Designing a minibinder against an IrrE N-terminal-like domain-containing protein

The site posed a problem of mixed chemistry. Its strands carried aromatic and aliphatic side chains, while nearby loops presented acidic residues and backbone groups that are costly to bury without a hydrogen-bond partner. The target was an IrrE N-terminal-like domain-containing protein, and the binder was a 63-residue miniprotein. Binding was never measured; every structure and outcome here came from a structure prediction model.

Target sequence: MNKYEELLQDASDDNIRVYESFDLNGDSPSTIKIDGLYIDGNIALDKNLKTTAEKACVLAEELGHHYTSHGNIIDLTHVQSRKQEHQARFHGYNRLIGLCGIISAFKAGCQNTYEIAEHLHVTEDYFQQCINCYREKYGICTTVDNYVIYFIPNLTVGERI

Starting binder sequence: QLKLIAVVYYKLNDGSYLRFKLYEDENGNVSLVRTNIDPDEDEDDIDASSYEKDYVTIAPPVQ

At the start, the binder's first strand paired with the backbone of target Asn72, Ile74 and Leu76. Binder Leu22, Val30, Leu32 and Thr57 gathered around target Phe22, and binder Tyr10 and Phe20 met target Leu37. A script chose the edits, making each variant from the best design so far, against which it was then compared.

The first variant had tyrosine in place of Asn36, threonine in place of Ile58 and lysine in place of Pro60. Predicted affinity increased greatly, and all three edits were carried forward. Binder Asn36, on the third strand, had lacked a steady partner, whereas the tyrosine rested against target Pro29. Aromatic rings stack well on proline, making this a plausible contribution, though it was not tested alone. Binder Thr58 and Lys60 only grazed the target. Elsewhere, binder Glu24 gained a salt bridge with target Arg17.

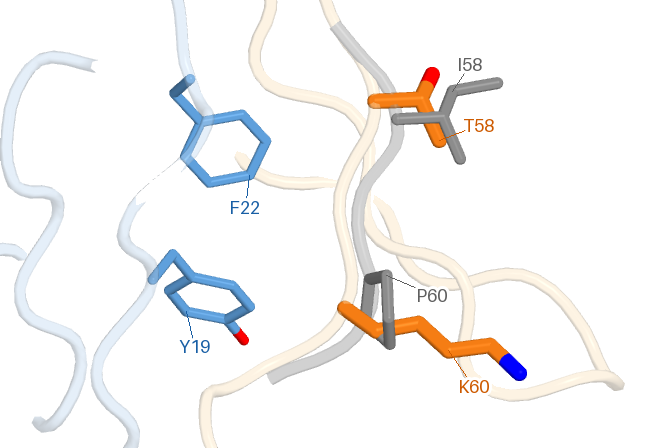
Threonine in place of Ile58 and lysine in place of Pro60, with old side chains gray, new ones orange, and target Tyr19 and Phe22 blue. Throughout, dashed lines are the polar contacts of just the one model drawn; some don't hold up in repeat predictions, and the text doesn't count them.

The second variant had leucine in place of Tyr9, tyrosine in place of Leu12 and isoleucine in place of Arg34. Predicted affinity was about unchanged, and the edits were dropped. Binder position 9 kept its backbone pairing but lost packing with target Ile73, while the new tyrosine reached target Leu76. The isoleucine traded arginine's hydrogen bonds to the backbone of target Leu24, Gly26 and Asp27 for contact with target Pro29. Gains may have offset losses.

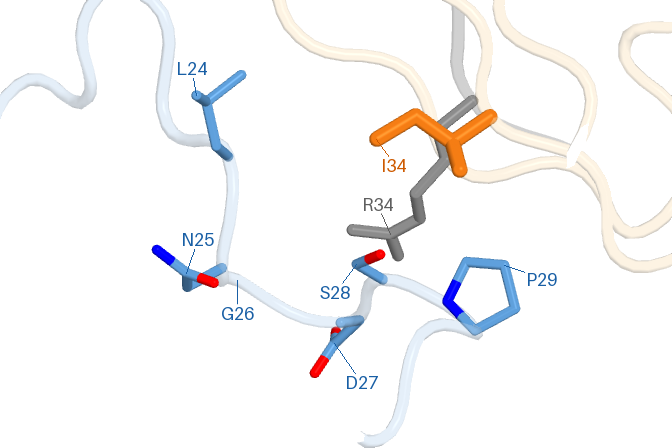
Isoleucine in place of Arg34, beside the target loop from Leu24 to Pro29.

With leucine in place of Asn13 and lysine in place of Arg34, the next variant was inferior by the score. The leucine lay against target Thr77, as asparagine had. The lysine still bonded to the target loop, but to Ser28 instead of the Asp27 backbone. Binder Lys11 also lost its salt bridge with target Asp75, so the cost could have arisen in either region.

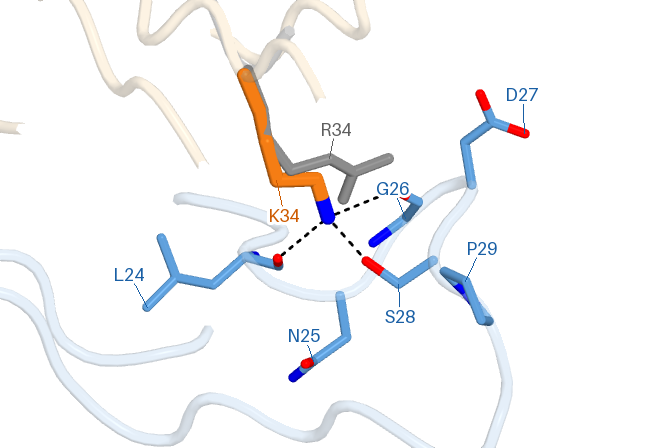
Lysine in place of Arg34, with target Leu24 through Pro29.

Arginine in place of Tyr10 and glycine in place of Ala59 left the modelled interaction about as strong, and neither was kept. The tyrosine had packed against target Ile34, Leu37 and Ile74, but the arginine only brushed its neighbours. The glycine gave up most of alanine's contact with target Phe22. Binder Tyr9 lost its backbone bond to target Asn72 and gained one to target His78, perhaps as part of a compensating shift.

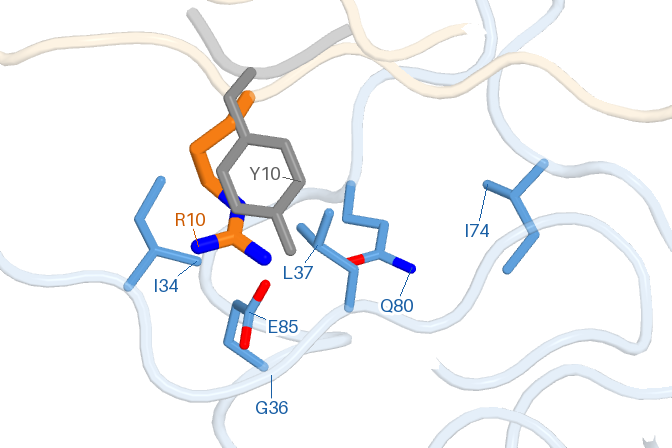
Arginine in place of Tyr10, among target Ile34, Gly36, Leu37, Ile74, Gln80 and Glu85.

The fifth variant combined isoleucine in place of Leu12, isoleucine in place of Val30 and histidine in place of Tyr55. Predicted affinity decreased. Binder Ile12 gained packing with target Ile32, and binder Ile30 kept valine's partners, target Tyr19 and Phe22. On the fourth strand, the histidine preserved a hydrogen bond to target Asp23 but no longer reached target Asp27. The salt bridge from binder Lys11 and the bond from binder Arg34 to target Gly26 also disappeared, so polar losses may have outweighed the added packing.

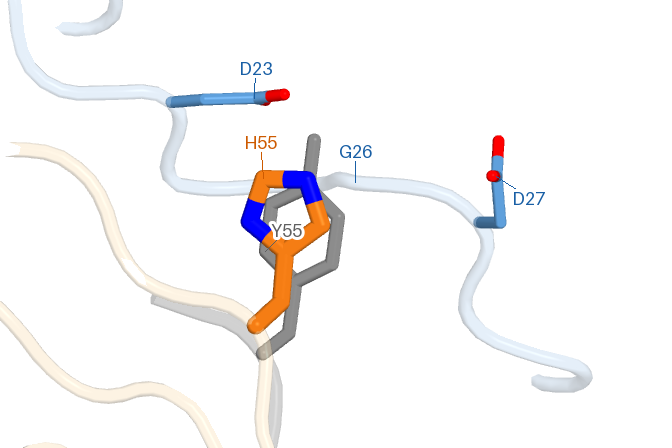
Histidine in place of Tyr55, near target Asp23, Gly26 and Asp27.

Next came phenylalanine in place of Asp44 and asparagine in place of Gln63. The modelled interaction got stronger, and this became the best design so far. Position 44, in the binder's helix, made no lasting contact before or after. The terminal glutamine had made none either, but the shorter asparagine hydrogen-bonded to target Ser12 and the backbone of target Ile16 and Val18. Anchoring of the tail seemed the likelier explanation, although the edits were not separated. Binder Tyr9 meanwhile left target Asn72 and Ile73 for Thr77 and Val79.

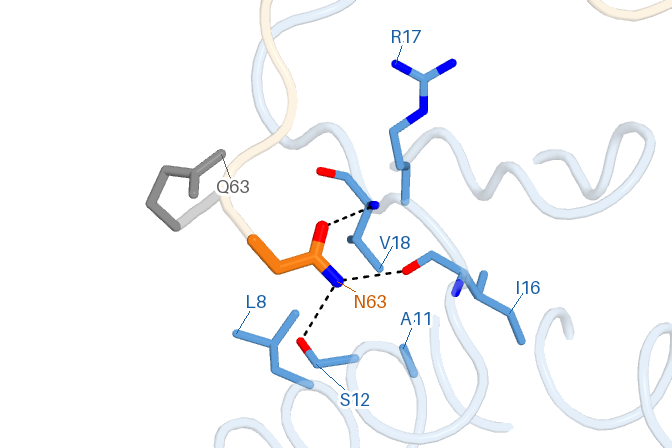
Asparagine in place of Gln63, with target Ser12, Ile16, Arg17 and Val18.

Tryptophan in place of Phe20 and tyrosine in place of Lys60 gave a variant that was inferior by the score. On the second strand, the larger ring kept target Leu37 but exchanged target Ile34 for Leu24, suggesting a different fit in this hydrophobic patch. Binder position 60 remained marginal, and binder Tyr9 lost its packing with target Thr77 and Val79.

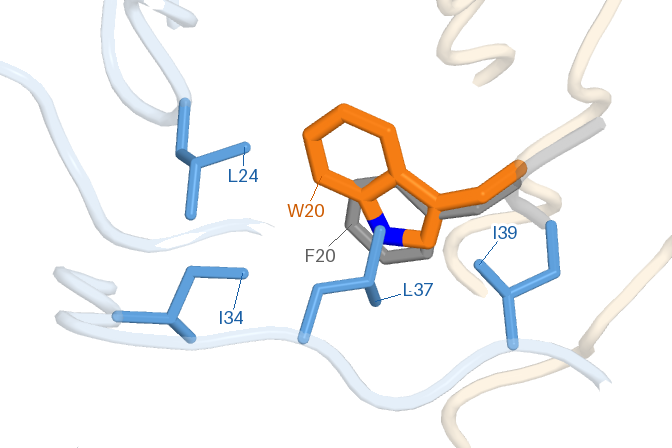
Tryptophan in place of Phe20, among target Leu24, Ile34, Leu37 and Ile39.

The eighth variant had valine in place of Ile5, tyrosine in place of Arg34 and methionine in place of Thr58. Predicted affinity decreased sharply. Binder positions 5 and 58 had little contact in either form. The tyrosine bonded to the backbone of target Asp27 and Ser28, abandoning arginine's bonds to target Leu24 and Gly26. Binder Tyr55 also lost much of its hold on that loop, which suggested a wider disturbance there.

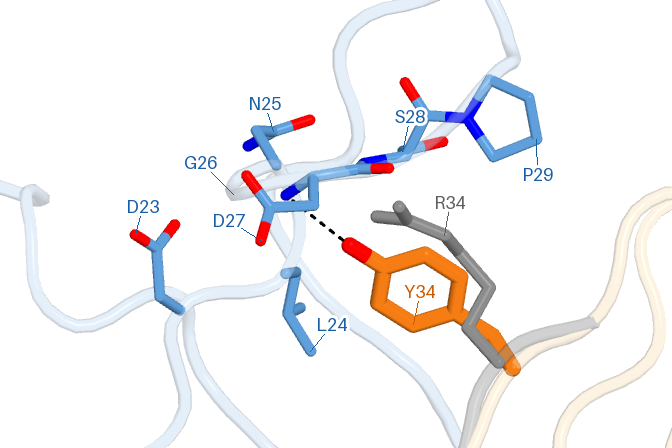
Tyrosine in place of Arg34, along target Asp23 through Pro29.

With histidine in place of Tyr9, methionine in place of Phe20 and tyrosine in place of Arg34, the modelled interaction got much weaker. The histidine lost tyrosine's contacts with target Thr77 and Val79, and the methionine kept target Leu37 but not Ile34. Binder Tyr34 bonded to the backbone of target Asp23 and Leu24, without arginine's reach to Gly26 and Asp27. Each edit removed something, so none could be singled out.

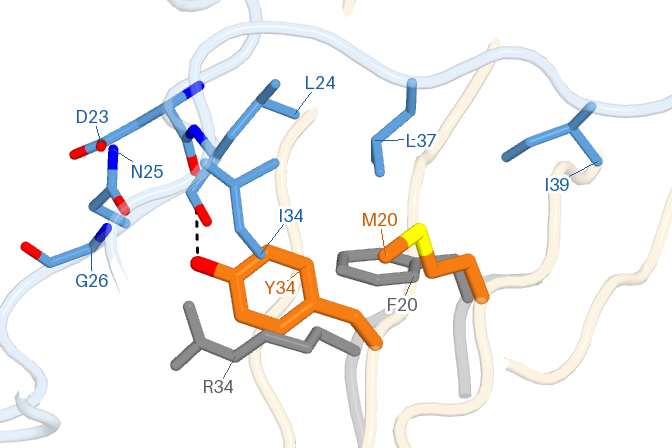
Tyrosine in place of Arg34 and methionine in place of Phe20, with target Asp23 through Gly26, Ile34 and Leu37.

The tenth variant carried phenylalanine in place of Tyr10, isoleucine in place of Leu32 and aspartate in place of Asn63. It was far inferior by the score. The first two edits preserved packing with target Leu37 and Phe22, respectively, but the aspartate lost all of asparagine's steady contacts. A carboxylate cannot donate hydrogen bonds to backbone carbonyls as an amide can, which may explain part of the decline.

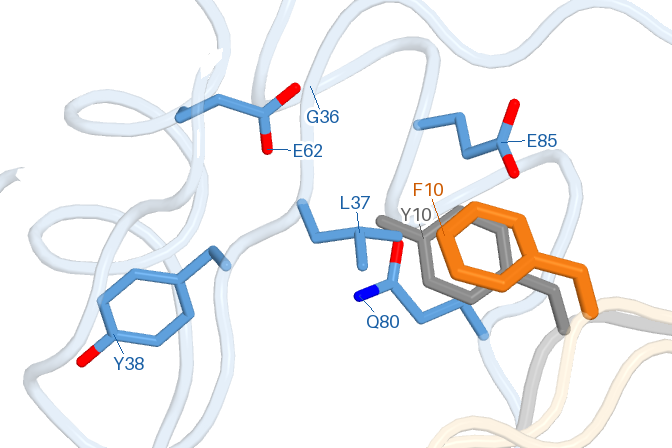
Phenylalanine in place of Tyr10, near target Gly36, Leu37, Gln80 and Glu85.

Glycine in place of Ala6 was then paired with arginine in place of Tyr10. Predicted affinity increased, and both edits entered the best design so far. The tyrosine had packed against target Leu37; the arginine did too, while adding target Ile34 and a hydrogen bond to the backbone of target Gly36. The glycine loosened contact with target Ile39, but binder Val7 gained backbone hydrogen bonds to target Asp40 and His78. Because the same arginine had brought no gain in the fourth variant, its value may have depended on glycine's flexibility or on other differences between the designs.

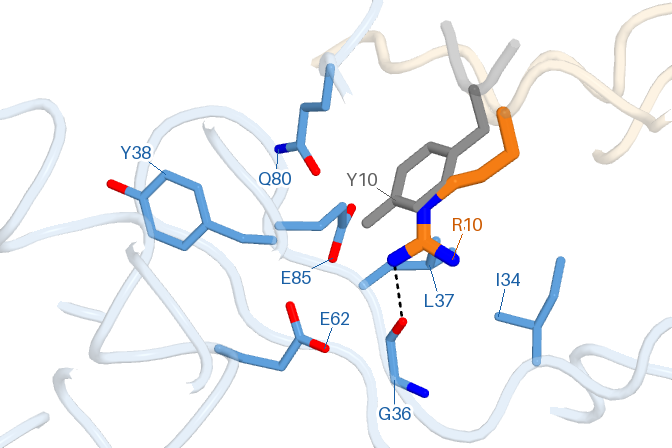
Arginine in place of Tyr10, with target Ile34, Gly36, Leu37, Glu62 and Glu85.

The twelfth variant had histidine in place of Tyr9, tyrosine in place of Phe20 and leucine in place of Ala59. The modelled interaction got weaker. The histidine kept the pairing with target His78, the tyrosine added a bond to the backbone of target Leu24, and the leucine added target Ser21. These contacts did not explain the result, though hydrogen bonds lost from binder Val7 to target His78 and from binder Thr57 to target Asp23 may have mattered.

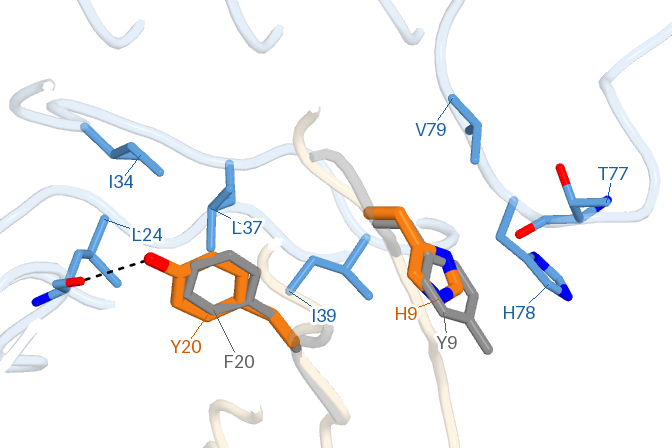
Histidine in place of Tyr9 and tyrosine in place of Phe20, with target Leu24, Ile34, Leu37 and Thr77 through Val79.

With serine in place of Arg10, serine in place of Thr57 and isoleucine in place of Ala59, predicted affinity decreased. Binder Ser10 merely skimmed target Ile34, losing arginine's contacts with target Gly36 and Leu37. Binder Ser57 kept the bond to the target Asp23 backbone but lost threonine's packing with target Phe22 and Asp23. The isoleucine's added contacts with target Tyr19 and Ser21 apparently did not make up for the shorter side chains.

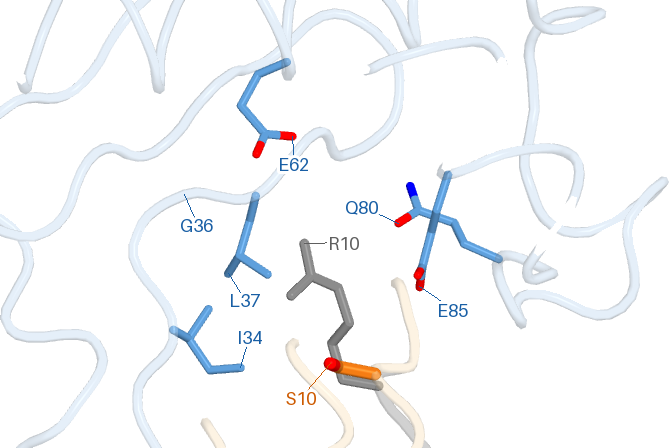
Serine in place of Arg10, near target Ile34, Gly36 and Leu37.

Leucine in place of Val30, asparagine in place of Ser31 and proline in place of Arg34, all on the third strand, made a variant far inferior by the score. The leucine kept target Tyr19 but left target Phe22 for Arg17 and Asn42. Binder position 31 lost its faint contact, and the proline retained none of arginine's. Lacking a backbone NH, proline may also have distorted the strand.

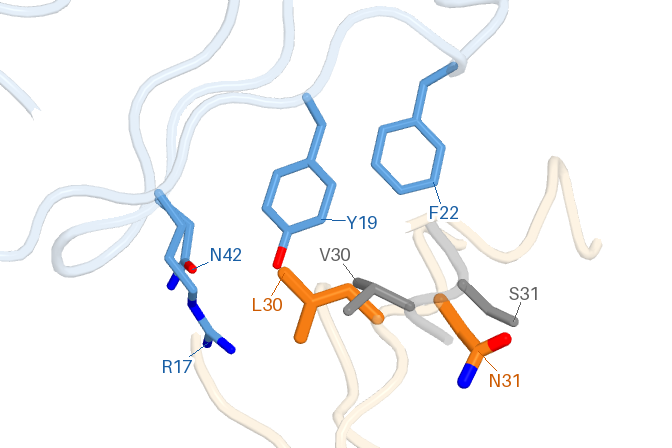
Leucine in place of Val30 and asparagine in place of Ser31, with target Arg17, Tyr19, Phe22 and Asn42.

The fifteenth variant had phenylalanine in place of Leu32 and arginine in place of Tyr55. The modelled interaction got weaker. The phenylalanine reached beyond target Phe22 to Leu24 and Leu37, but binder Leu22 and Val30 lost target Phe22, possibly through crowding. Despite its complementary charge, the arginine found no steady partner where tyrosine had engaged target Asp23, Gly26 and Asp27.

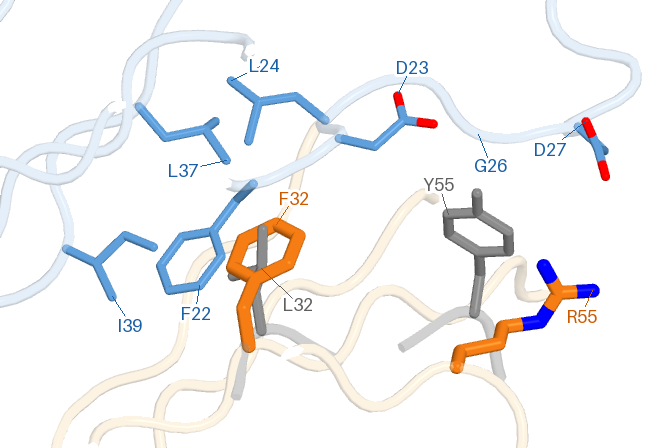
Phenylalanine in place of Leu32 and arginine in place of Tyr55, with target Phe22, Asp23, Leu24, Asp27 and Leu37.

Threonine in place of Asp54 and alanine in place of Pro61 gave a variant about level by the score, and it was not retained. Binder position 54 stayed out of the interface. In the tail, alanine lay against target Arg17 and Tyr19 as proline had, suggesting that the ring was dispensable.

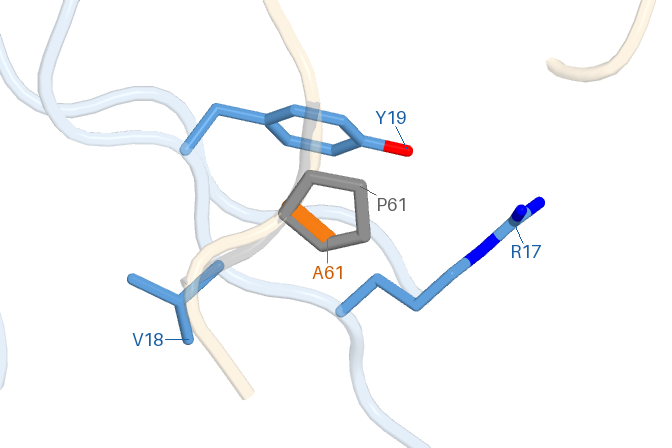
Alanine in place of Pro61, beside target Arg17, Val18 and Tyr19.

With leucine in place of Ile5 and histidine in place of Tyr55, predicted affinity stayed about the same, and neither edit was kept. Binder position 5 remained peripheral. The histidine gave up target Asp23 and Asp27 but bonded to the backbone of target Gly26. This suggested that histidine alone need not have caused the fifth variant's decline.

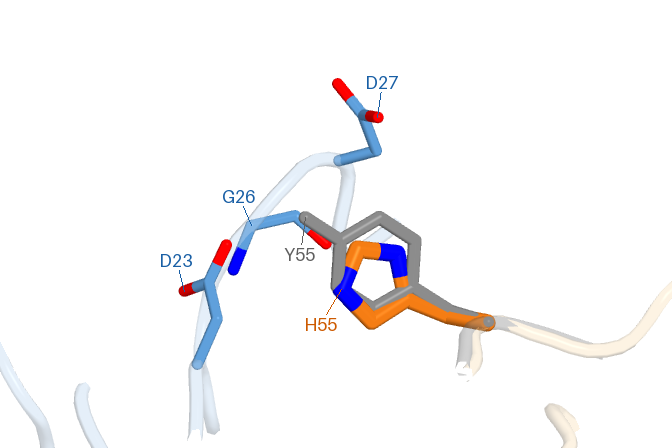
Histidine in place of Tyr55, with target Asp23, Gly26 and Asp27.

The best design overall was the eleventh variant, carrying the new residues Gly6, Arg10, Tyr36, Phe44, Thr58, Lys60 and Asn63. It was far superior to the start by the score, and its interface was predicted with confidence.

Final binder sequence: QLKLIGVVYRKLNDGSYLRFKLYEDENGNVSLVRTYIDPDEDEFDIDASSYEKDYVTTAKPVN

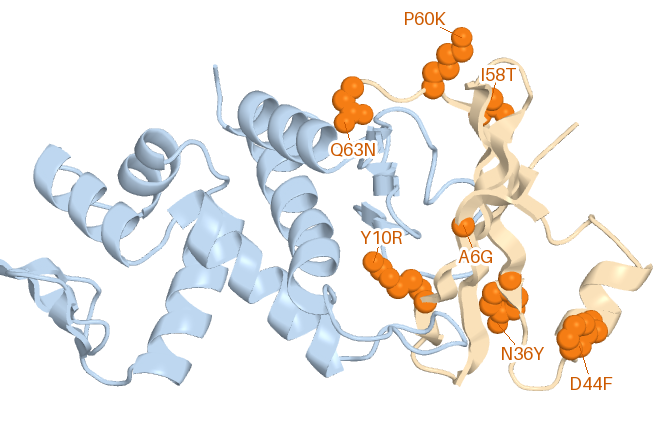
The final complex, with the target pale blue, the binder pale orange and side chains that differ from the start as orange spheres.

The predictions favored a hydrophobic centre edged with hydrogen bonds, many to the target's backbone. Modest side chains at binder Leu22, Val30, Leu32, Thr57 and Ala59 surrounded target Phe22, and binder Phe20 covered target Ile34 and Leu37. The favored donors were binder Arg10, alongside Gly6, for target Gly36; binder Arg34 for the loop around target Gly26; and binder Asn63 for target Ser12, Ile16 and Val18. Binder tyrosines at 9, 36 and 55 lay against target loops.

Since edits always came in groups, what to avoid remained an inference. Variants were inferior when they enlarged binder positions 30, 32 or 59, replaced binder Phe20, shortened positions 10 and 57 to serine, or put arginine at 55 or aspartate at 63. Tyrosine or proline at binder position 34 accompanied large predicted losses, and lysine a plain one, although isoleucine was tolerated there in one combination.